# Tuning a nanobody against a Streptomyces Mur ligase domain-containing protein

The target, possibly a single domain of this protein: MAETAVPKITPSVLTGGPVDLSRVHFVGLGGMGMLPVARVCAERGFTVSGSDTQTSEGLEVLAGLGVTVHVGHGAAQVPPNTSAVVFTYAVGEDNPEICEARRRGVAVVHRSAVLDVLKCSPPIDTLMSALV

The starting binder, a 123-residue nanobody: QVQLQESGGGLVQAGGSLRLSCAASGRGSDFLLMGWFRQAPGKEREFVTAITRYLGRTNYADSVKGRFTISRDNAKNTAYLQMNSLKPEDTAVYYCAGSRTYNPGDLDIFSYWGQGTQVTVSS

Structure prediction before any mutation:
């Protein structure tokens, strides 16, 4: 990808813009504000993955819903077909998963933009029927 | 730095029981998933069972359901395999395994392994 003056943190998109959440990866998945968002994504049939530095019951619950869960951060933990990588400001700009998403040209979005898309998107059952 | 140490293997008569233990130690040994695999001579290593850290959810290979029970003691960072009604075909080296990744339906996620303990079931 041609290098442009892209910010190290993609600004949050607070509209229902063209963010593809069908294969979403969460950085800091076990965080209090991330667990519910990831859960909604999984329940809507998106392919969800994520990482956190520690194990927790919340991560185990998400794994039971089909979420791929990693303990520890690493570029290899971002699946090759990921459509978006989600962060909160608790995650540092140097995070290897954020860096990997930027190297691939994958959208890096704040958690709030994910919520906006989820509120504005058609029901997930309809979307999943169209994609399958 | 992470170590998995199996114990409890040995020779037992068919119909008998054994209990295997696997003590995990070292930085990063608080595995989300712990499990057991086994490898008989001339065969590929096969999945036996696994258990999750918090909710204690288990999965068993069909060949051991109803006979083997996995448990874990998080305070001791130890997993156990209770093997009952043992058969000669259970003879194998049993390996303890751990994962910091959990992907439902994917058993290739285990990255941490013990040295194995021999279980021999005589007829």
């Amino acid at each position: 990808m041609a290098e442009t003056a892209v910010p190290k943190i993609t600004p949050s998109v607070l509209t229902g813009g063209p963010v593809d959440l069908s294969r979403v990866h969460f950085v800091g998945l076990g965080g209090m504000g991330m667990l519910p968002v990831a859960r909604v994504c999984a329940e809507r049939g998106f392919t969800v993955s994520g990482s956190d530095t520690q194990t927790s019951e919340g991560l185990e619950v998400l794994a039971g819903l089909g979420v791929t869960v990693h303990v520890g951060h690493g570029a290899a933990q971002v699946p090759p077909n990921t459509s978006a990588v989600v962060f909160t400001y608790a995650v540092g700009e140097d995070n290897p998963e954020i860096c990997e998403a930027r190297r691939r040209g994958v959208a890096v979005v704040h958690r709030s933009a994910v919520l906006d898309v989820l509120k504005c998107s058609p029901p997930i059952d309809t979307l999943m029927s169209a994609l399958v | 730095q992470v170590q998995l140490q199996e114990s409890g293997g040995g020779l037992v008569q068919a119909g008998g029981s054994l209990r295997l233990s696997c003590a995990a130690s070292g930085r990063g040994s608080d595995f989300l998933l712990m499990g057991w695999f086994r490898q008989a001579p001339g065969k590929e290593r096969e999945f036996v069972t696994a258990i999750t850290r918090y909710l204690g959810r288990t999965n068993y290979a069909d060949s051991v359901k109803g006979r083997f029970t996995i448990s874990r003691d998080n305070a001791k960072n130890t997993a156990y395999l209770q093997m009952n009604s043992l058969k000669p075909e259970d003879t194998a080296v049993y390996y303890c395994a751990g994962s910091r990744t959990y992907n439902p339906g994917d058993l290739d996620i285990f990255s941490y392994w013990g040295q194995g303990t021999q279980v021999t079931v005589s007829s």

The site ran from Thr55 to Gly72 of the target, covering a helix that carried Glu60 and Ala63, a strand from Thr68 to Val71, and the adjoining loops. Two of the binder's complementarity-determining regions (CDRs) dominated the starting interface: CDR2 gathered around target Glu60, while CDR3 lay along the strand. Residue numbers follow each chain sequentially, not an antibody scheme.

All structures and outcomes here were computed, and none was tested experimentally. Each step mutated the best design so far, called the current lead.

## Step 1: R100N/P104V

On a first look, R100N/P104V seemed to help predicted binding. Binder Asn100 kept the backbone pairing with target Val71 but lost arginine's additional hydrogen bond there. Binder Pro104 had rested against target Gly66, whereas Val104 met Gly64 and formed a backbone hydrogen bond with Ala63. Binder Asn103 also gained a bond to the target's Gly66 backbone, while binder Tyr54 lost its bond to the Thr55 backbone.

Proline has no backbone NH to donate, so replacing it plausibly explained the gain, although neither mutation was tested alone. Both were carried forward.

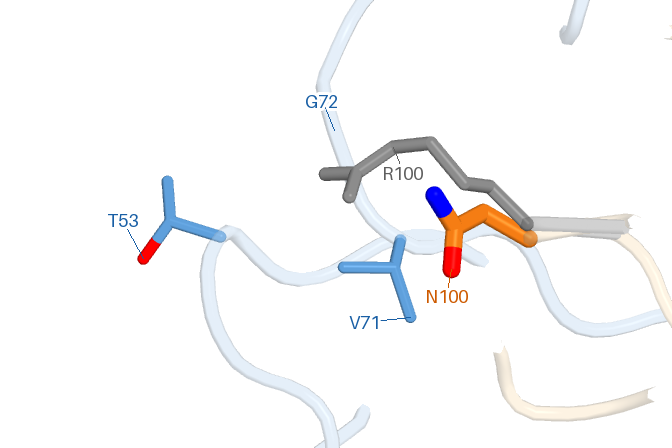
R100N near target Thr53, Val71 and Gly72, with the old side chain gray, the new one orange and target residues blue. These views use one predicted model apiece and draw its polar contacts as dashes; the discussion ignores those that don't recur across predictions.

## Step 2: D30N

Following D30N, predicted binding was essentially unaltered. Binder residue 30, in CDR1, only grazed target Thr55 before and after, so its charge probably mattered little. Binder Tyr54 regained its hydrogen bond to the target's Thr55 backbone without evident benefit. The current lead stayed.

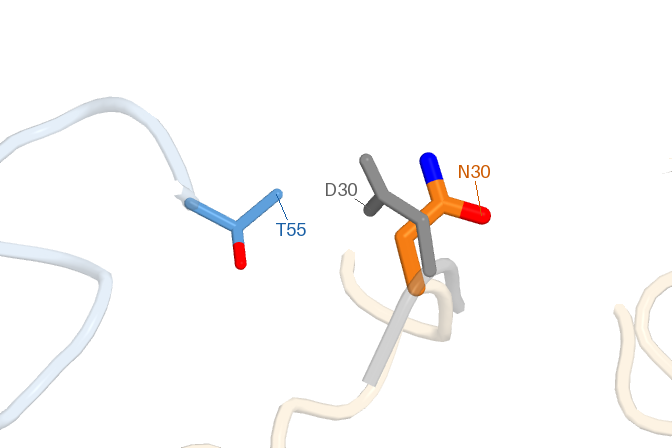
D30N beside target Thr55.

## Step 3: T52G/N103G

With T52G/N103G, affinity was expected to fall sharply. Binder Thr52 had hydrogen-bonded to target Glu60, and binder Asn103 to target Thr68 and the Gly66 backbone. The variant could not be placed reliably on the target. Glycine removes these polar side chains and loosens the backbone, which may have unsettled either loop or both. The pair was dropped.

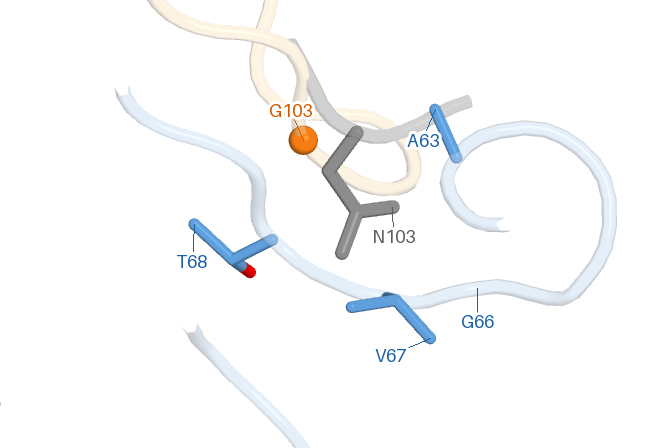
N103G with target Ala63, Gly66, Val67 and Thr68.

## Step 4: R53T

With R53T on the binder, predicted affinity dropped far below that of the current lead. Binder Arg53 had only brushed target Thr55 and Glu60. Its replacement hydrogen-bonded to Glu60 through the backbone, and binder Leu32 gained contact with target Thr55. These contacts did not explain the loss, and arginine was retained.

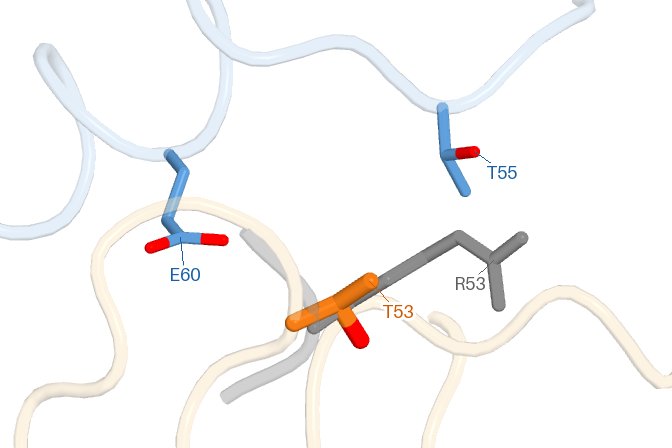
R53T with target Thr55 and Glu60.

## Step 5: G56S/Y102Q

The computed binding outlook for G56S/Y102Q was strongly negative. Binder Gly56 had scarcely reached target Glu60, while binder Tyr102 had leaned on target Ala63 and paired backbones with Val69. No dependable bound arrangement emerged for the variant. Glutamine may have been a poor substitute for the aromatic ring, or serine may have strained a turn suited to glycine. Neither was kept.

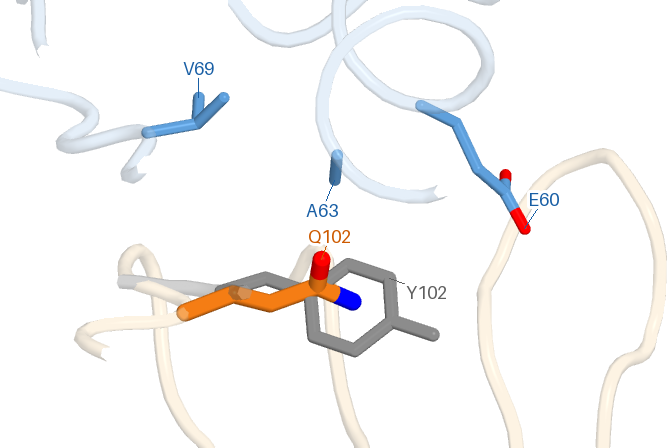
Y102Q with target Glu60, Ala63 and Val69.

## Step 6: D30V/N103E

The D30V/N103E variant showed much poorer predicted binding. Binder residue 30 remained at the fringe of target Thr55. Binder Glu103 still touched target Thr68 but lost asparagine's hydrogen bonds and its contact with Gly66 and Val67. Next door, binder Val104 let go of target Ala63 and Gly64.

Unlike an amide, a carboxylate cannot donate a hydrogen bond to a backbone carbonyl. That made N103E the likelier cause, though it was not isolated. The pair was discarded.

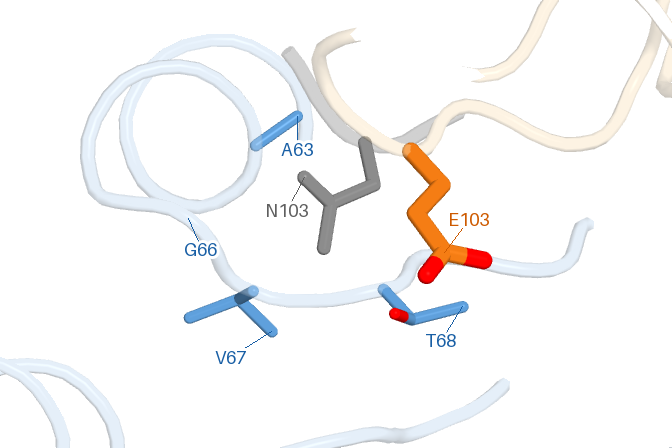
N103E with target Ala63, Gly66, Val67 and Thr68.

## Step 7: N103T/V104D

At a glance, N103T/V104D seemed neutral for predicted binding. Binder Thr103 gave up the hydrogen bond to target Thr68 but still touched it, and bonded to the backbones of Gly66 and Val67. Binder Asp104 preserved valine's backbone bond to target Ala63 and its contact with Gly64. A small hydroxyl donor could apparently stand in for the amide in this pairing. The current lead was unchanged.

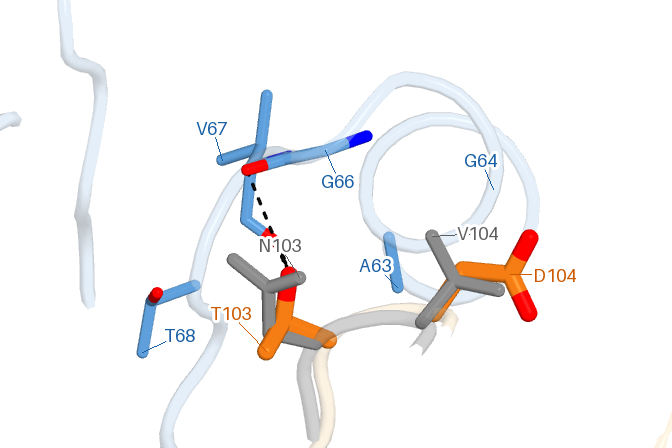
N103T/V104D with target Ala63, Gly64, Gly66, Val67 and Thr68.

## Step 8: R53K/Y102R

Following R53K/Y102R, modelled binding was greatly reduced. Binder Arg53 had lain at the edge of target Thr55 and Glu60, and binder Tyr102 had engaged target Ala63 and Val69. The variant gave no trustworthy complex to compare. Losing the ring may have hurt, but step 4 had shown that position 53 was sensitive by itself. Both mutations were set aside.

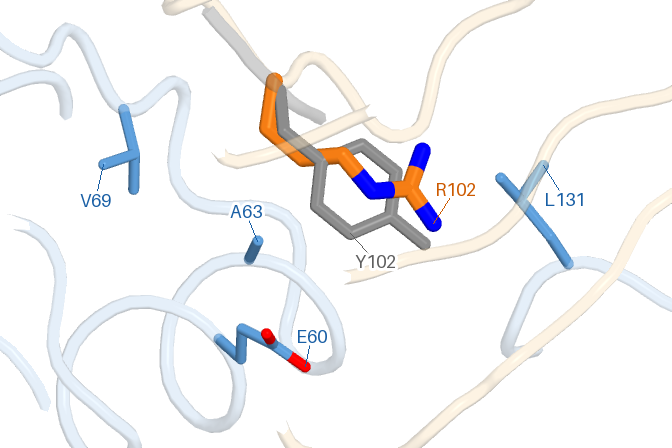
Y102R with target Glu60, Ala63, Val69 and Leu131.

## Step 9: D30A

With D30A, affinity was expected to stay about the same. Binder Ala30 skimmed target Thr55 as aspartate had, and binder Tyr54 again recovered its bond to that residue's backbone. As in step 2, the acidic side chain appeared dispensable. The mutation was not adopted.

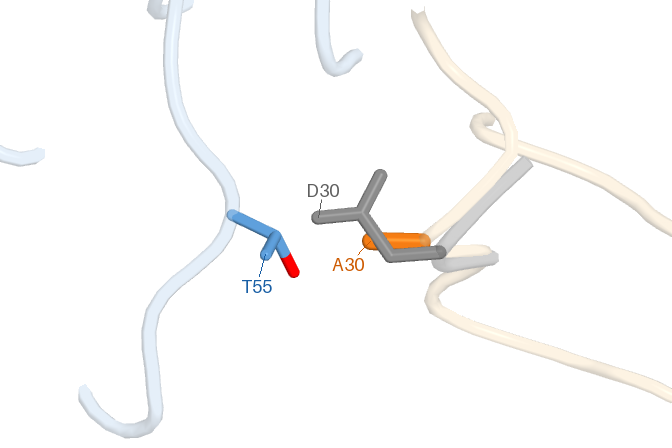
D30A beside target Thr55.

## Step 10: T52S/N100R

With T52S/N100R on the binder, predicted affinity rose above that of the current lead. Binder Ser52 kept the hydrogen bond to target Glu60 while shedding threonine's packing against it. The restored binder Arg100 recovered its extra bond to the target's Val71 backbone. Elsewhere, binder Leu32 met target Thr55, binder Leu55 reached target Val61, and the binder's Arg53 backbone bonded to target Glu60.

Removing a methyl group may have let CDR2 settle against the helix, but that effect could not be separated from the return of arginine. The variant became the current lead.

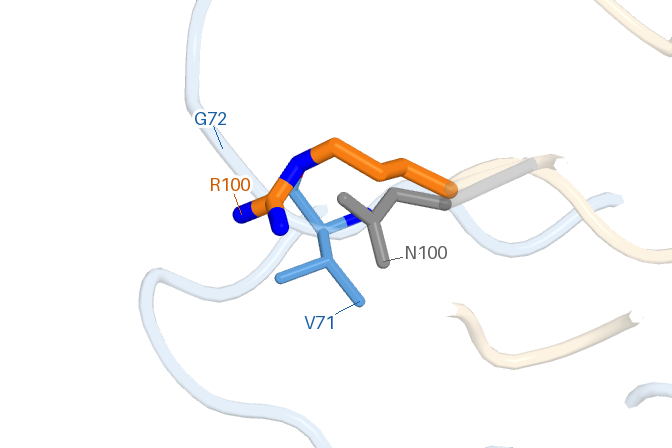
N100R with target Val71 and Gly72.

## Step 11: N103L

The predicted binding outlook for N103L was negative. Binder Leu103 still lay against target Gly66, Val67 and Thr68, but asparagine's hydrogen bonds to the Gly66 backbone and Thr68 were gone. Because leucine is similar in shape but nonpolar, this single mutation suggested that filling the space was not enough. Asparagine stayed.

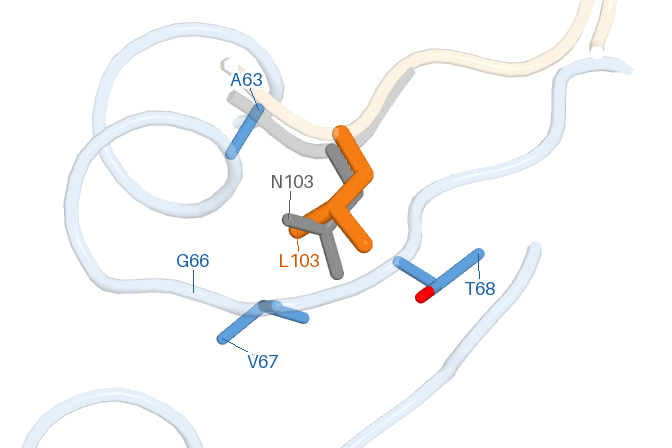
N103L with target Ala63, Gly66, Val67 and Thr68.

## Step 12: L55F/Y102R

The L55F/Y102R variant showed far poorer computed binding. Binder Leu55 had nestled against target Glu57, Glu60 and Val61, and binder Tyr102 against target Glu60 and Ala63. The variant's placement was too uncertain to reveal new contacts. Phenylalanine may have crowded the helix, although every variant lacking binder Tyr102 had fared similarly. The pair was rejected.

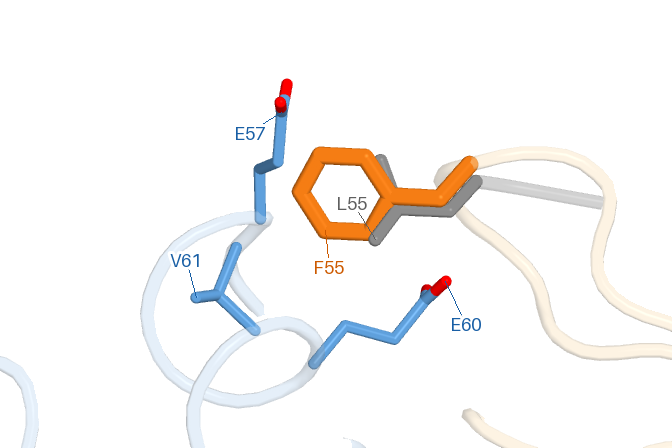
L55F laid onto the earlier design's pose, with target Glu57, Glu60 and Val61.

## Step 13: N103T/V104Y

On a quick reading, N103T/V104Y seemed to hurt predicted binding. Binder Thr103 bonded to target Thr68 and touched Gly66 but, unlike in step 7, made no bond to the target backbone. Binder Tyr104 kept the backbone pairing with target Ala63 while losing valine's close fit against Ala63 and Gly64. The bulky ring may have shifted the loop, though the current lead had also changed since step 7. Neither mutation was kept.

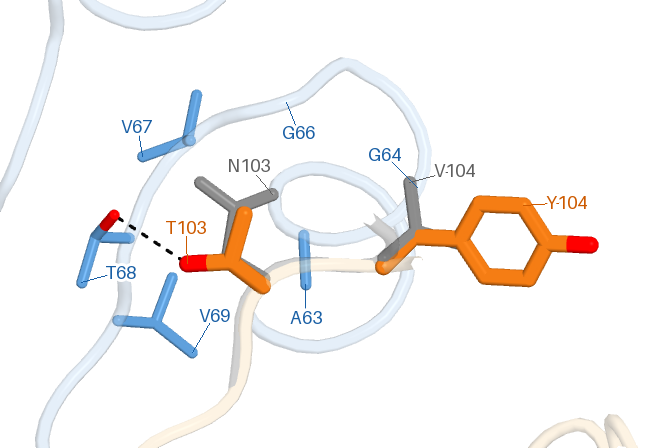
N103T/V104Y with target Ala63, Gly64, Gly66, Val67, Thr68 and Val69.

## Step 14: R53Y/R57Y

Following R53Y/R57Y, predicted binding was much weaker. Binder Tyr53 preserved the backbone bond to target Glu60. Binder Arg57 had bonded to that glutamate's backbone, whereas Tyr57 only grazed target Glu60 and Gly64. In CDR3, Arg100 lost its extra bond to target Val71, and Asn103 its hold on target Gly66. Removing positive charge near an acidic helix may have contributed. Both arginines were retained.

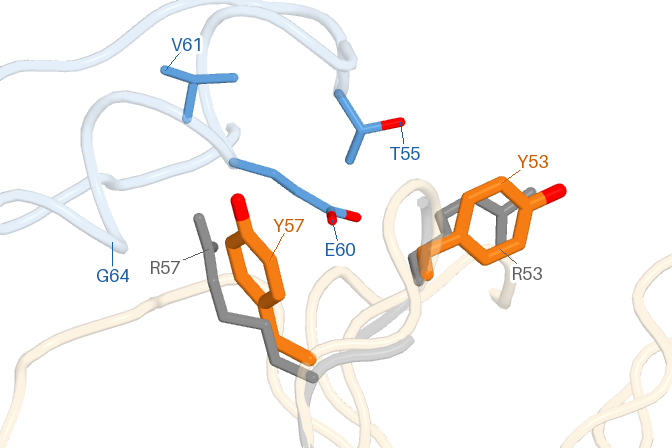
R53Y/R57Y with target Thr55, Glu60, Val61 and Gly64.

## Step 15: Y54N

With Y54N, affinity was expected to increase. Binder Asn54 lost tyrosine's hydrogen bond and packing with target Thr55, but kept its contacts with Ser56, Glu57 and Glu60, including the backbone bond to Glu60. Meanwhile, binder Leu32 gained contact with target Val69 and His70. The smaller side chain perhaps let the binder sit closer to the strand, outweighing the local loss. The mutation was kept.

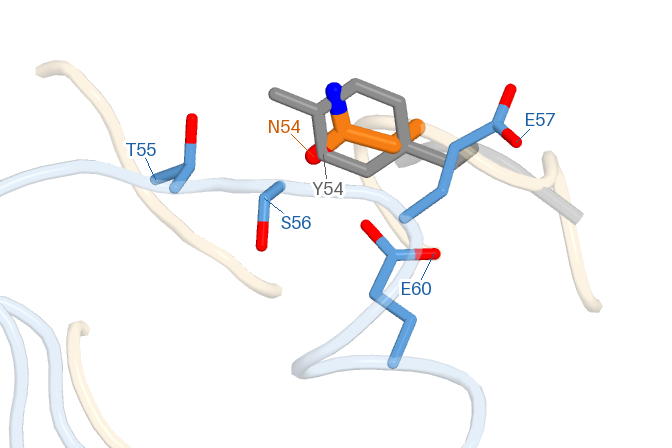
Y54N with target Thr55, Ser56, Glu57 and Glu60.

## The final design and what the target favored

The best design carried T52S/Y54N/P104V, had a confidently modelled interface, and was predicted to bind far better than the starting nanobody.

Its sequence: QVQLQESGGGLVQAGGSLRLSCAASGRGSDFLLMGWFRQAPGKEREFVTAISRNLGRTNYADSVKGRFTISRDNAKNTAYLQMNSLKPEDTAVYYCAGSRTYNVGDLDIFSYWGQGTQVTVSS

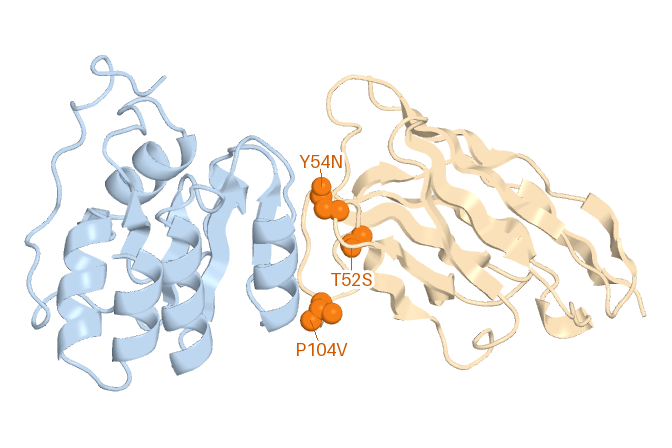
The final complex, with the target pale blue, the binder pale orange and side chains that differ from the start as orange spheres.

In CDR2, the predictions favored a compact grip on target Glu60: a small hydroxyl at binder position 52, asparagine over tyrosine at 54, and leucine at 55 against the helix. They also favored keeping binder Arg53, for reasons the contacts left unclear, and probably Arg57. From CDR1, Leu32 added nonpolar contact with the target strand.

In CDR3, the favored design paired the backbones of binder Arg100, Tyr102 and Val104 with target Val71, Val69 and Ala63, while binder Thr101 bonded to target His70. Position 103 did best with a small donor that reached the target's Gly66 backbone, and 104 with a modest side chain and a free backbone NH. Binder position 30 offered no gain.

The predictions argued directly against threonine at binder position 53 and leucine at 103. On the weaker evidence of paired mutations, they also discouraged glycine at 52 or 103, glutamate at 103, proline or a bulky ring at 104, and replacing Tyr102.